# Tuning a minibinder against a pentapeptide repeat protein

The target is a pentapeptide repeat-containing protein from Emiliania huxleyi.

Target sequence: MWRGATLWLSVFSRVHLERALFDADTNCNGLTLRGCSLERATLAHTSLERLTVQGGSMAEADLSHATVSSCALRGAVLTGASLASASLSDTNLSNAVLEGADLRYASLQRVALDGASLVGASLEFADLRTATGLATADLTGARLAGARGLPPASAAGR

Starting binder sequence: ELTMTFEMEDVTDPRLFIFAIKQHNKNEKAVKEAEKAGLSEEELKKLMEDLLKEMKEAVKKFEEEEKKQ

Predicted complex (target, then binder):
């Protein structure tokens, strides 16, 4: 009886795709990105499944309405990115830089945020009820109206 | 665990990157379907080796055509 998983993987190193436009049918599944720049890339409505990011930047990328599942995004740079109405699940964003990011209406199901910077981020109406690590995330200046699942002390983010 | 890995570096052409991703997705789906269909470890390994060779050739051809422009 065969007992292992069968995996097809792709590793992209030092890819420079600033402002790249991905259509809604483009799926980024099972990829590892090392030192890649997707700054200002358009990834709206795409599917990112089992994506691993090691270094590089996705600052100001548009991930609005994207589906982000089972991704390893520890320390990812998402400064000013849009994740508005995105659906994230089972994803590690520990120590990610989400300063000024737009997460309005986003769903973050079982998303790890330990040590993440959400300074100045917009989290209005985001669903954080199953997110973890919010107690150590930096929510200074974040907009939180209507968000669900905030820790009690997050009221200080007024 | 059977793993096949395609690697690419120093890409600056978004069309090449998107093409490579689409080839990757096609192959990942084909391998998953073959696993589900019950192919043996040996059959899966051969399929994956063939797919990798085909992908490398397709990506190389695409890259060469872009450089001519």
């Amino acid at each position: 009886m065969w007992r292992g998983a069968t995996l097809w993987l792709s590793v992209f190193s030092r890819v420079h795709l600033e402002r790249a436009l991905f259509d809604a049918d483009t799926n980024c599944n099972g990829l590892t990105l090392r030192g890649c720049s997707l700054e200002r890339a358009t990834l709206a409505h795409t599917s990112l499944e089992r994506l691993t990011v090691q270094g590089g930047s996705m600052a100001e990328a548009d991930l609005s309405h994207a589906t982000v599942s089972s991704c390893a995004l520890r320390g990812a740079v998402l400064t000013g990115a849009s994740l508005a109405s995105a659906s994230l699940s089972d994803t590690n964003l520990s120590n990610a830089v989400l300063e000024g990011a737009d997460l309005r209406y986003a769903s973050l199901q079982r998303v790890a945020l330990d040590g993440a910077s959400l300074v100045g981020a917009s989290l209005e109406f985001a669903d954080l009820r199953t997110a973890t690590g919010l107690a150590t995330a930096d929510l200074t200046g974040a907009r939180l109206a209507g968000a669900r699942g905030l820790p009690p002390a997050s009221a200080a983010g007024r | 665990e059977l793993t096949m890995t395609f690697e690419m570096e120093d890409v600056t052409d978004p069309r090449l990157f998107i093409f490579a991703i689409k080839q990757h997705n096609k192959n990942e789906k084909a391998v998953k379907e073959a696993e589900k269909a019950g192919l043996s470890e040996e059959e899966l390994k051969k399929l994956m080796e063939d797919l990798l060779k085909e992908m490398k050739e397709a990506v190389k051809k695409f890259e060469e055509e872009e450089k001519k422009q």

All structures and outcomes here are computed predictions, and none has been checked by experiment.

## Trial 1

Q: The binder's Glu1 rests against target Leu7, and Glu41, in its second helix, meets target Trp2. What happens with Glu1 to Gln and Glu41 to Lys?

A: The result is a better predicted binder and becomes the working design. Both new residues keep the old partners, so the contacts don't explain the gain. The binder is now less negatively charged, which may matter, but neither mutation can be credited alone.

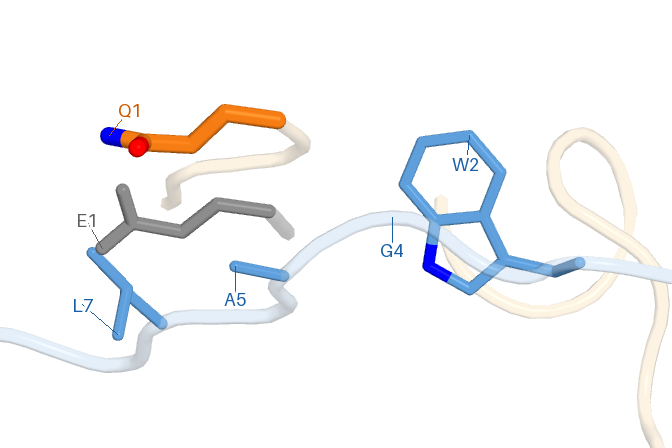
Glu1 to Gln, with the old side chain gray, the new one orange, and target Trp2, Gly4, Ala5 and Leu7 blue. Throughout, dashed lines are the polar contacts of just the one model drawn; a bond that most other predictions lack is treated as absent in the text.

## Trial 2

Q: Lys41 and Leu44 of the binder's second helix both touch target Trp2. How do Lys41 to Arg and Leu44 to Phe fare?

A: Computed binding goes down, and both are dropped. The replacements still touch Trp2, and binder Leu39 even adds a backbone hydrogen bond to it. The cause is unclear, but added contacts evidently don't guarantee a better design.

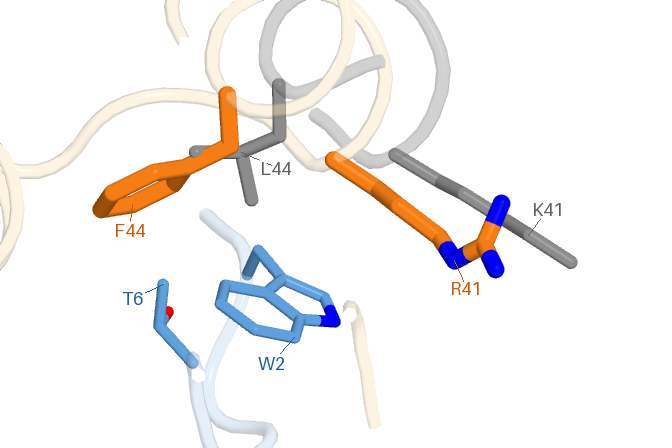
Leu44 to Phe and Lys41 to Arg, with target Trp2 and Thr6.

## Trial 3

Q: Binder Glu28, in the first helix, touches target Trp8 and forms a salt bridge with target Arg50. Binder Glu7 grazes target Val11, and binder Thr12 grazes target His16 and Leu17. What about Glu7 to Asp, Thr12 to Ser and Glu28 to Tyr?

A: The trio ranks worse and is set aside. Tyr28 lies against Trp8 and Arg50, hydrogen bonding to the arginine. Trading a charged partner for a bulky neutral ring may cost something, though the other mutations could contribute.

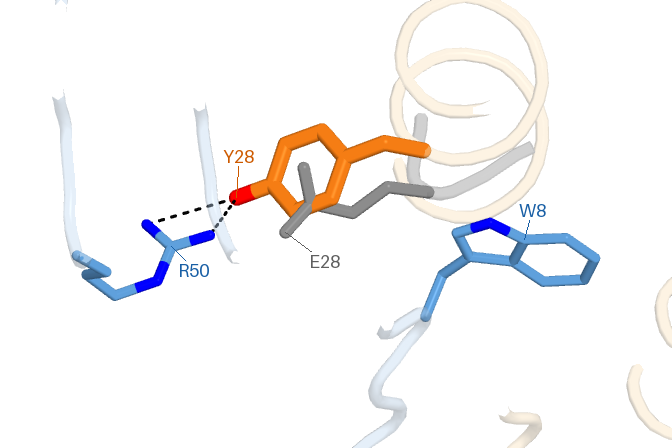
Glu28 to Tyr, with target Trp8 and Arg50.

## Trial 4

Q: In the loop after the binder's strand, Val11 touches target Val15 and shares a backbone hydrogen bond with target His16. What does Val11 to Ile do?

A: Predicted binding is about the same, so valine stays. Isoleucine keeps both interactions and also reaches target Phe12. There appears to be room for an extra methyl group, with little reward for adding it.

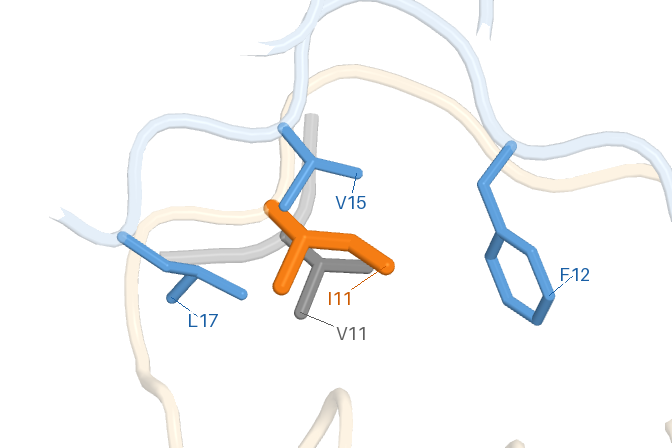
Val11 to Ile, with target Phe12, Val15 and Leu17.

## Trial 5

Q: Leu2, on the binder's strand, touches target Trp2 and bonds to the backbone of target Ala5 and Leu7. From the first helix, binder Phe17 sits among target Phe12, Val15, Leu17, Phe22 and Leu33. What follows from Leu2 to Glu and Phe17 to Glu?

A: A predicted loss, and neither is kept. Glu17 retains only Val15 and Leu17, while Glu2 loses Trp2 and the bond to Ala5. Both put a charge against nonpolar surface, which probably offers little compensation for shedding water.

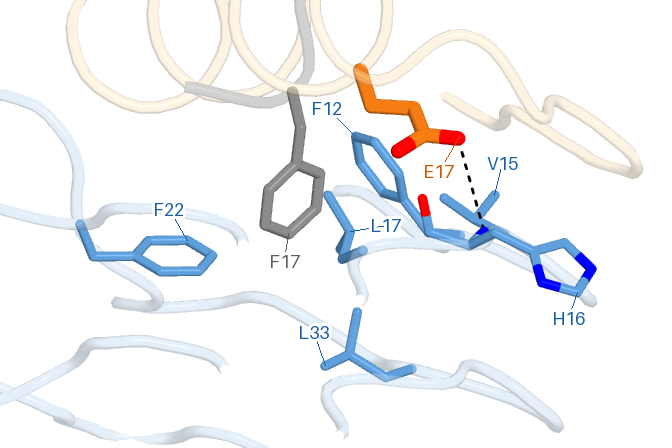
Phe17 to Glu, with target Phe12, Val15, Leu17, Phe22 and Leu33.

## Trial 6

Q: Binder Phe17 occupies that hydrophobic patch, binder Val11 meets target Val15 and His16, and Leu39, in a binder loop, brushes target Trp2. How about Val11 to Leu, Phe17 to Arg and Leu39 to Arg?

A: This is a poorer predicted binder, so the working design stands. Arg17 hydrogen bonds to the His16 backbone but gives up target Phe12, Phe22 and Leu33. Leu11 loses its backbone bond, and Arg39 finds no lasting partner. The patch seems to dislike either charge, although neither is tested alone.

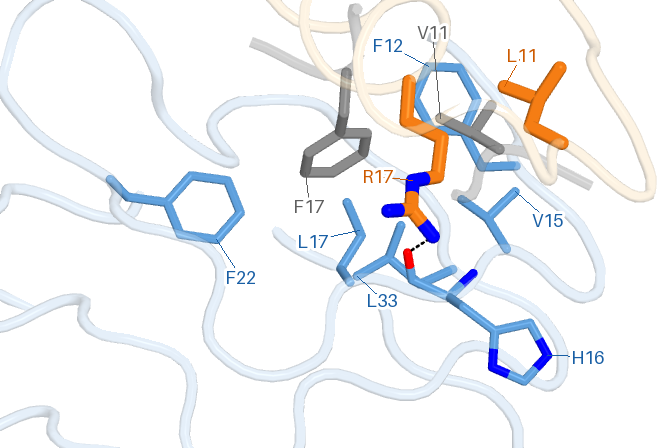
Phe17 to Arg and Val11 to Leu, with target Phe12, Val15, His16, Leu17, Phe22 and Leu33.

## Trial 7

Q: Binder Phe6 pairs with the backbone of target Leu9 and Val11 and covers target Ser10. Binder Leu2 touches target Trp2, and binder Thr12 skims target His16 and Leu17. What comes of Leu2 to Met, Phe6 to His and Thr12 to Phe?

A: Computed binding falls sharply, and the set is discarded. His6 keeps the backbone pairing but leaves Ser10, while Phe12 settles against His16. Met2 loses the bond to target Ala5, and Trp2 parts from binder positions 2, 41 and 44. A more polar ring at position 6 and a looser hold on Trp2 are both plausible causes.

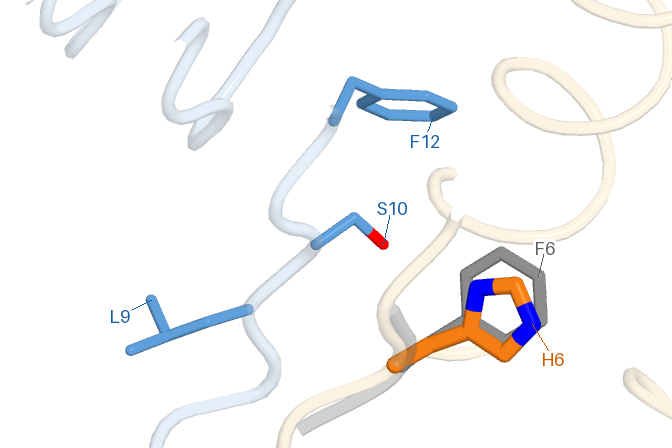
Phe6 to His, with target Leu9, Ser10 and Phe12.

## Trial 8

Q: On the binder's strand, Thr3 touches target Leu7 and Leu9, and Thr5 also meets Leu9. Binder Lys41 lies against target Trp2. Where do Thr3 to Trp, Thr5 to Phe and Lys41 to Val lead?

A: To a large predicted loss, so none carries forward. Trp3 touches only Leu7, and Phe5 hardly reaches Leu9. Threonine's compact, branched side chain suits a strand, and big rings may fit poorly beside these leucines. Val41 still meets Trp2, but its share is unknown.

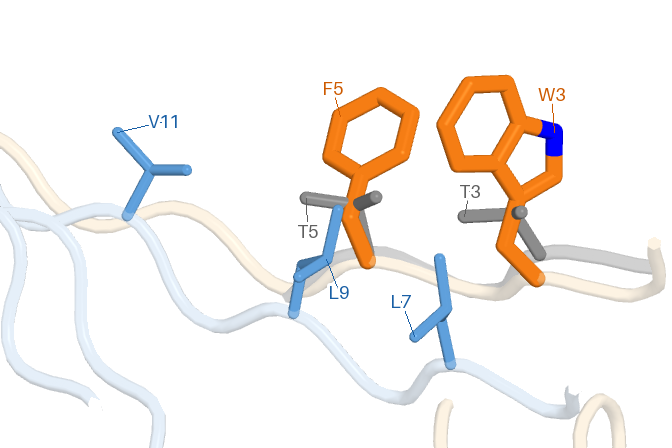
Thr3 to Trp and Thr5 to Phe, with target Leu7, Leu9 and Val11.

## Trial 9

Q: Ile18, in the binder's first helix, leans on target Phe22. What is the effect of Ile18 to Phe?

A: The design is predicted to bind better, and Phe18 joins the working design. It still meets Phe22, and binder Thr12 now rests against target His16. This lone mutation earns the credit, probably because an aromatic ring offers Phe22 a broader nonpolar surface.

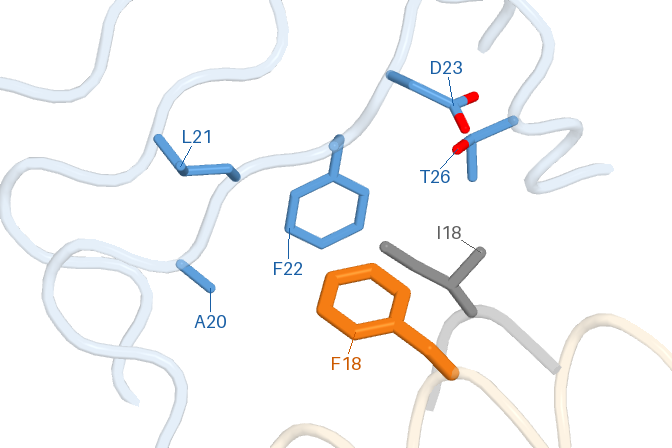
Ile18 to Phe, with target Ala20, Phe22 and Thr26.

## Trial 10

Q: Binder Glu7 only grazes target Val11, while Asn27, in the binder's first helix, touches target Trp8. What happens with Glu7 to Tyr and Asn27 to Ser?

A: The ranking hardly moves, and neither is adopted. Tyr7 makes fuller contact with Val11 and Ser27 keeps Trp8, but some contacts with target Trp2, Thr6 and Leu7 disappear. Gains and losses may cancel.

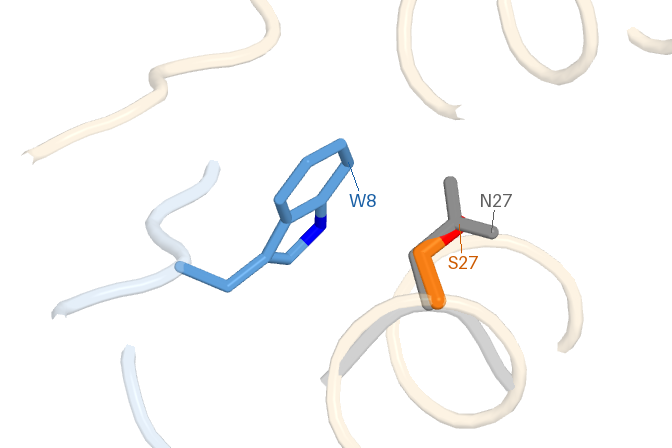
Asn27 to Ser, with target Trp8.

## Trial 11

Q: Binder Lys41 sits against target Trp2. What if Lys41 to Glu restores the starting residue?

A: Computed binding holds roughly level, and lysine remains. Glu41 touches Trp2 too, and binder Glu35 gains a hydrogen bond to it. The sign of the charge seems unimportant here, hinting that Gln1 matters more in trial 1, though the background now differs.

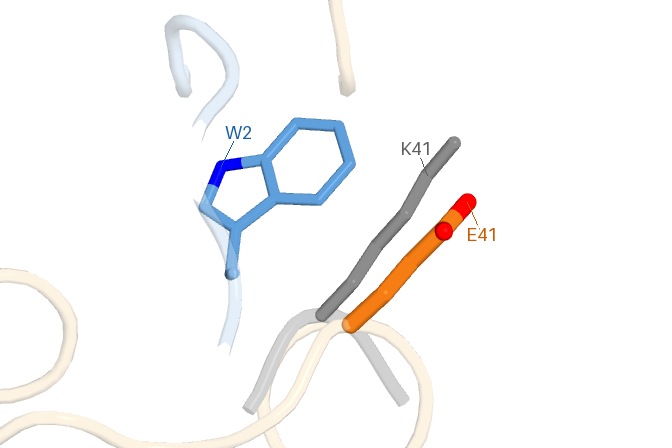
Lys41 to Glu, with target Trp2.

## Trial 12

Q: The binder's loop residue Asp10 makes a salt bridge with target Arg14 and a backbone bond with target Ser13. Binder Glu35, in the first helix, touches target Trp2 and hydrogen bonds to target Thr6. How do Asp10 to Trp and Glu35 to Ser fare?

A: The pair ranks worse and is dropped. Trp10 keeps the backbone bond and lies against Arg14, but cannot form a salt bridge. The short Ser35 scarcely reaches Thr6. Losing either polar interaction could explain the decline.

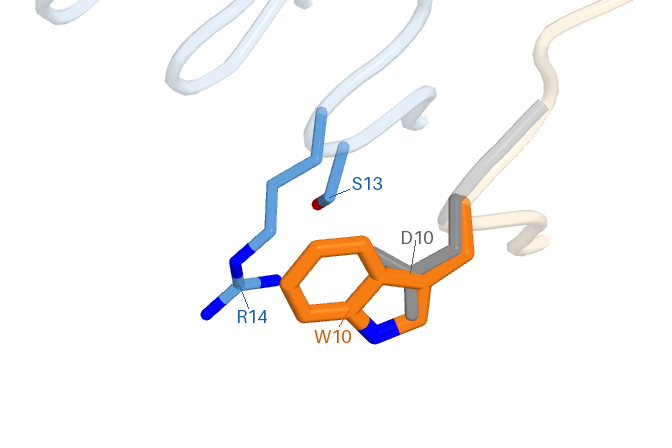
Asp10 to Trp, with target Ser13 and Arg14.

## Trial 13

Q: Binder Phe18 meets target Phe22, binder Lys41 meets target Trp2, and Val59, in the binder's second helix, has no regular target partner. What about Phe18 to Ile, Lys41 to Glu and Val59 to Ile?

A: The variant is a much poorer predicted binder and is not kept. Ile18 and Glu41 retain those partners, but binder Thr12 slips from target His16. Undoing trial 9 probably contributes, whereas Glu41 alone makes little difference. Ile59 stays off the target, and the contacts don't explain so large a drop.

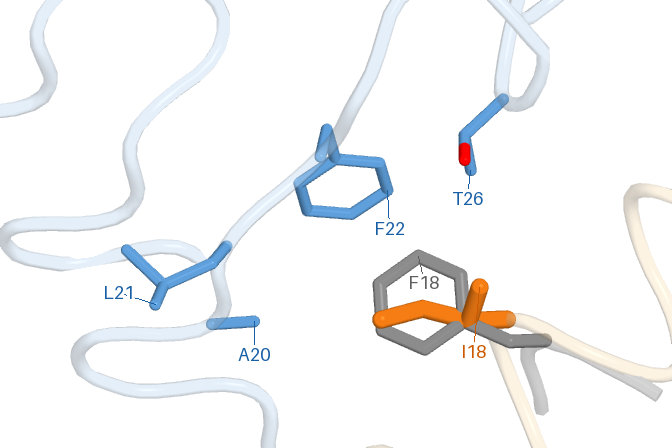
Phe18 to Ile, with target Ala20, Leu21, Phe22 and Thr26.

## Trial 14

Q: Binder Thr3 touches target Leu9, binder Phe17 fills the hydrophobic patch, and Leu52, in the binder's second helix, meets target Trp8. What do Thr3 to Val, Phe17 to Leu and Leu52 to Tyr bring?

A: A predicted loss, leaving the working design unchanged. Val3 adds target Leu7 and Tyr52 keeps Trp8, but the binder's new Leu17 misses target Phe22 and Leu33. Position 17 may need reach as well as hydrophobicity, though the accompanying mutations blur the comparison.

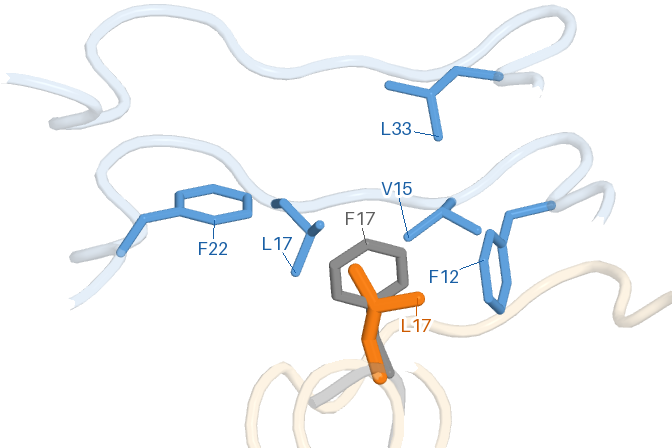
Phe17 to Leu, with target Phe12, Val15, Leu17, Phe22 and Leu33.

## Trial 15

Q: Binder Phe6 covers target Ser10, and binder Leu52 touches target Trp8. Asn25, in the binder's first helix, hydrogen bonds to the backbone of target Asn27. How about Phe6 to Val, Asn25 to Phe and Leu52 to Ile?

A: This set ranks far worse and is discarded. Val6 keeps its backbone pairing but loses Ser10, as histidine does. Phe25 spreads over target Asn27, Cys28 and Asn29 without the hydrogen bond, and Ile52 still meets Trp8. The lost ring and the lost bond are the likeliest causes.

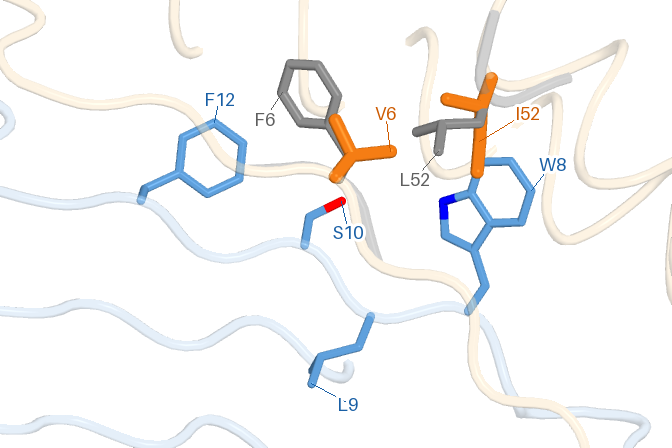
Phe6 to Val and Leu52 to Ile, with target Trp8, Leu9, Ser10 and Phe12.

## Trial 16

Q: Binder Met4 pairs with the backbone of target Leu7 and Leu9 and touches target Trp8. Binder Ile21, in the first helix, meets target Phe12 and Leu31, while binder Glu28 touches Trp8 and bridges to target Arg50. What follows from Met4 to Gln, Ile21 to Val and Glu28 to Ser?

A: Computed binding goes up, and all three enter the working design. Gln4 and Val21 keep the old contacts, while Ser28 loses the salt bridge and only skims Trp8. Binder Phe6, His24 and Met55 newly reach target Phe12, Gly30 and Trp8, respectively. Smaller helix side chains may let the surfaces settle closer, and the dispensable salt bridge now looks a less likely cause of the loss in trial 3.

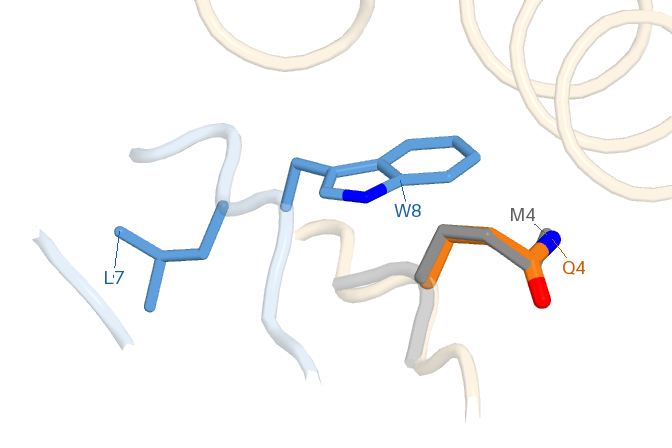
Met4 to Gln, with target Leu7 and Trp8.

## Trial 17

Q: Binder Gln1 now rests on target Ala5, and binder Phe18 spans target Ala20, Phe22 and Thr26. What happens with Gln1 to Glu and Phe18 to Ile?

A: The design is predicted to bind worse, so Gln1 and Phe18 stay. Glu1 shifts to target Leu7, and Ile18 holds only Phe22. That narrower coverage fits the preference for a ring in trial 9, though Glu1 may add to the loss.

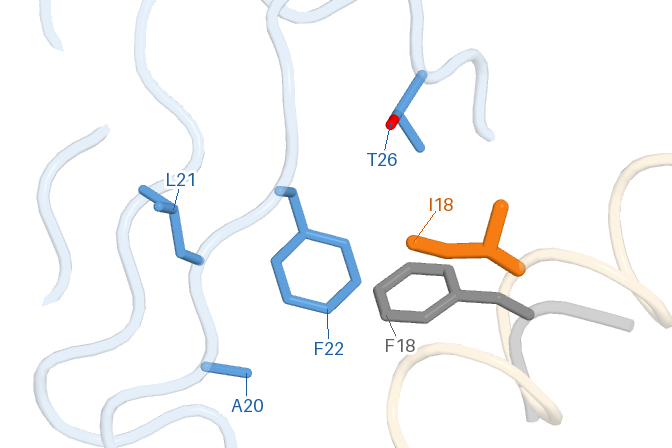
Phe18 to Ile, with target Ala20, Leu21, Phe22 and Thr26.

## What this target wants

The best design comes from trial 16 and is a far better predicted binder than the start, with a confidently modelled interface. It carries Glu1 to Gln, Met4 to Gln, Ile18 to Phe, Ile21 to Val, Glu28 to Ser and Glu41 to Lys.

Final binder sequence: QLTQTFEMEDVTDPRLFFFAVKQHNKNSKAVKEAEKAGLSKEELKKLMEDLLKEMKEAVKKFEEEEKKQ

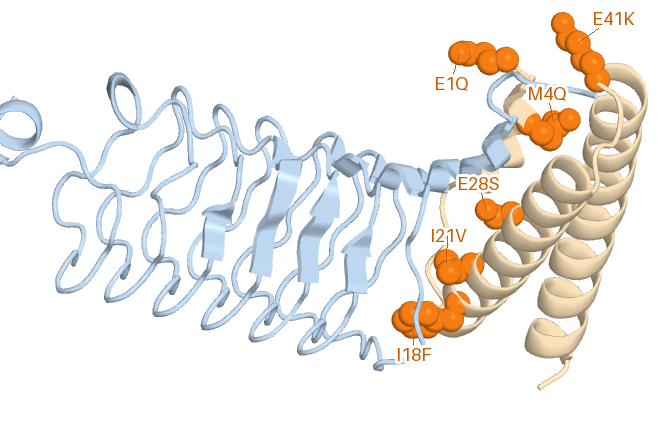
The final complex, with the target pale blue, the binder pale orange and the side chains that differ from the start as orange spheres.

The predictions favor a binder whose residues 2 to 11 pair with the target's backbone between Ala5 and His16. Along this binder stretch they favor nonpolar Leu2, compact threonines at 3 and 5, Phe6, and acidic residues at 9 and 10 facing target Arg14.

On the binder's first helix, they favor phenylalanines at 17 and 18 over the hydrophobic surface around target Phe22, with position 18 supported by an isolated mutation. Binder His24, Asn25 and Glu35 supply hydrogen bonds, and smaller residues at 21 and 28 do well together with Gln4. On the second helix, nonpolar residues at 48, 51, 52 and 55 surround target Trp8, while 41 and 44 cover target Trp2, with either charge tolerated at 41.

The predictions disfavor charge or a shorter side chain at binder position 17, His or Val at 6, large rings at 3 and 5, and removing the polar interactions at 10, 25 and 35. Each of these warnings comes from mutations made in groups, so the blame on any single position remains an inference.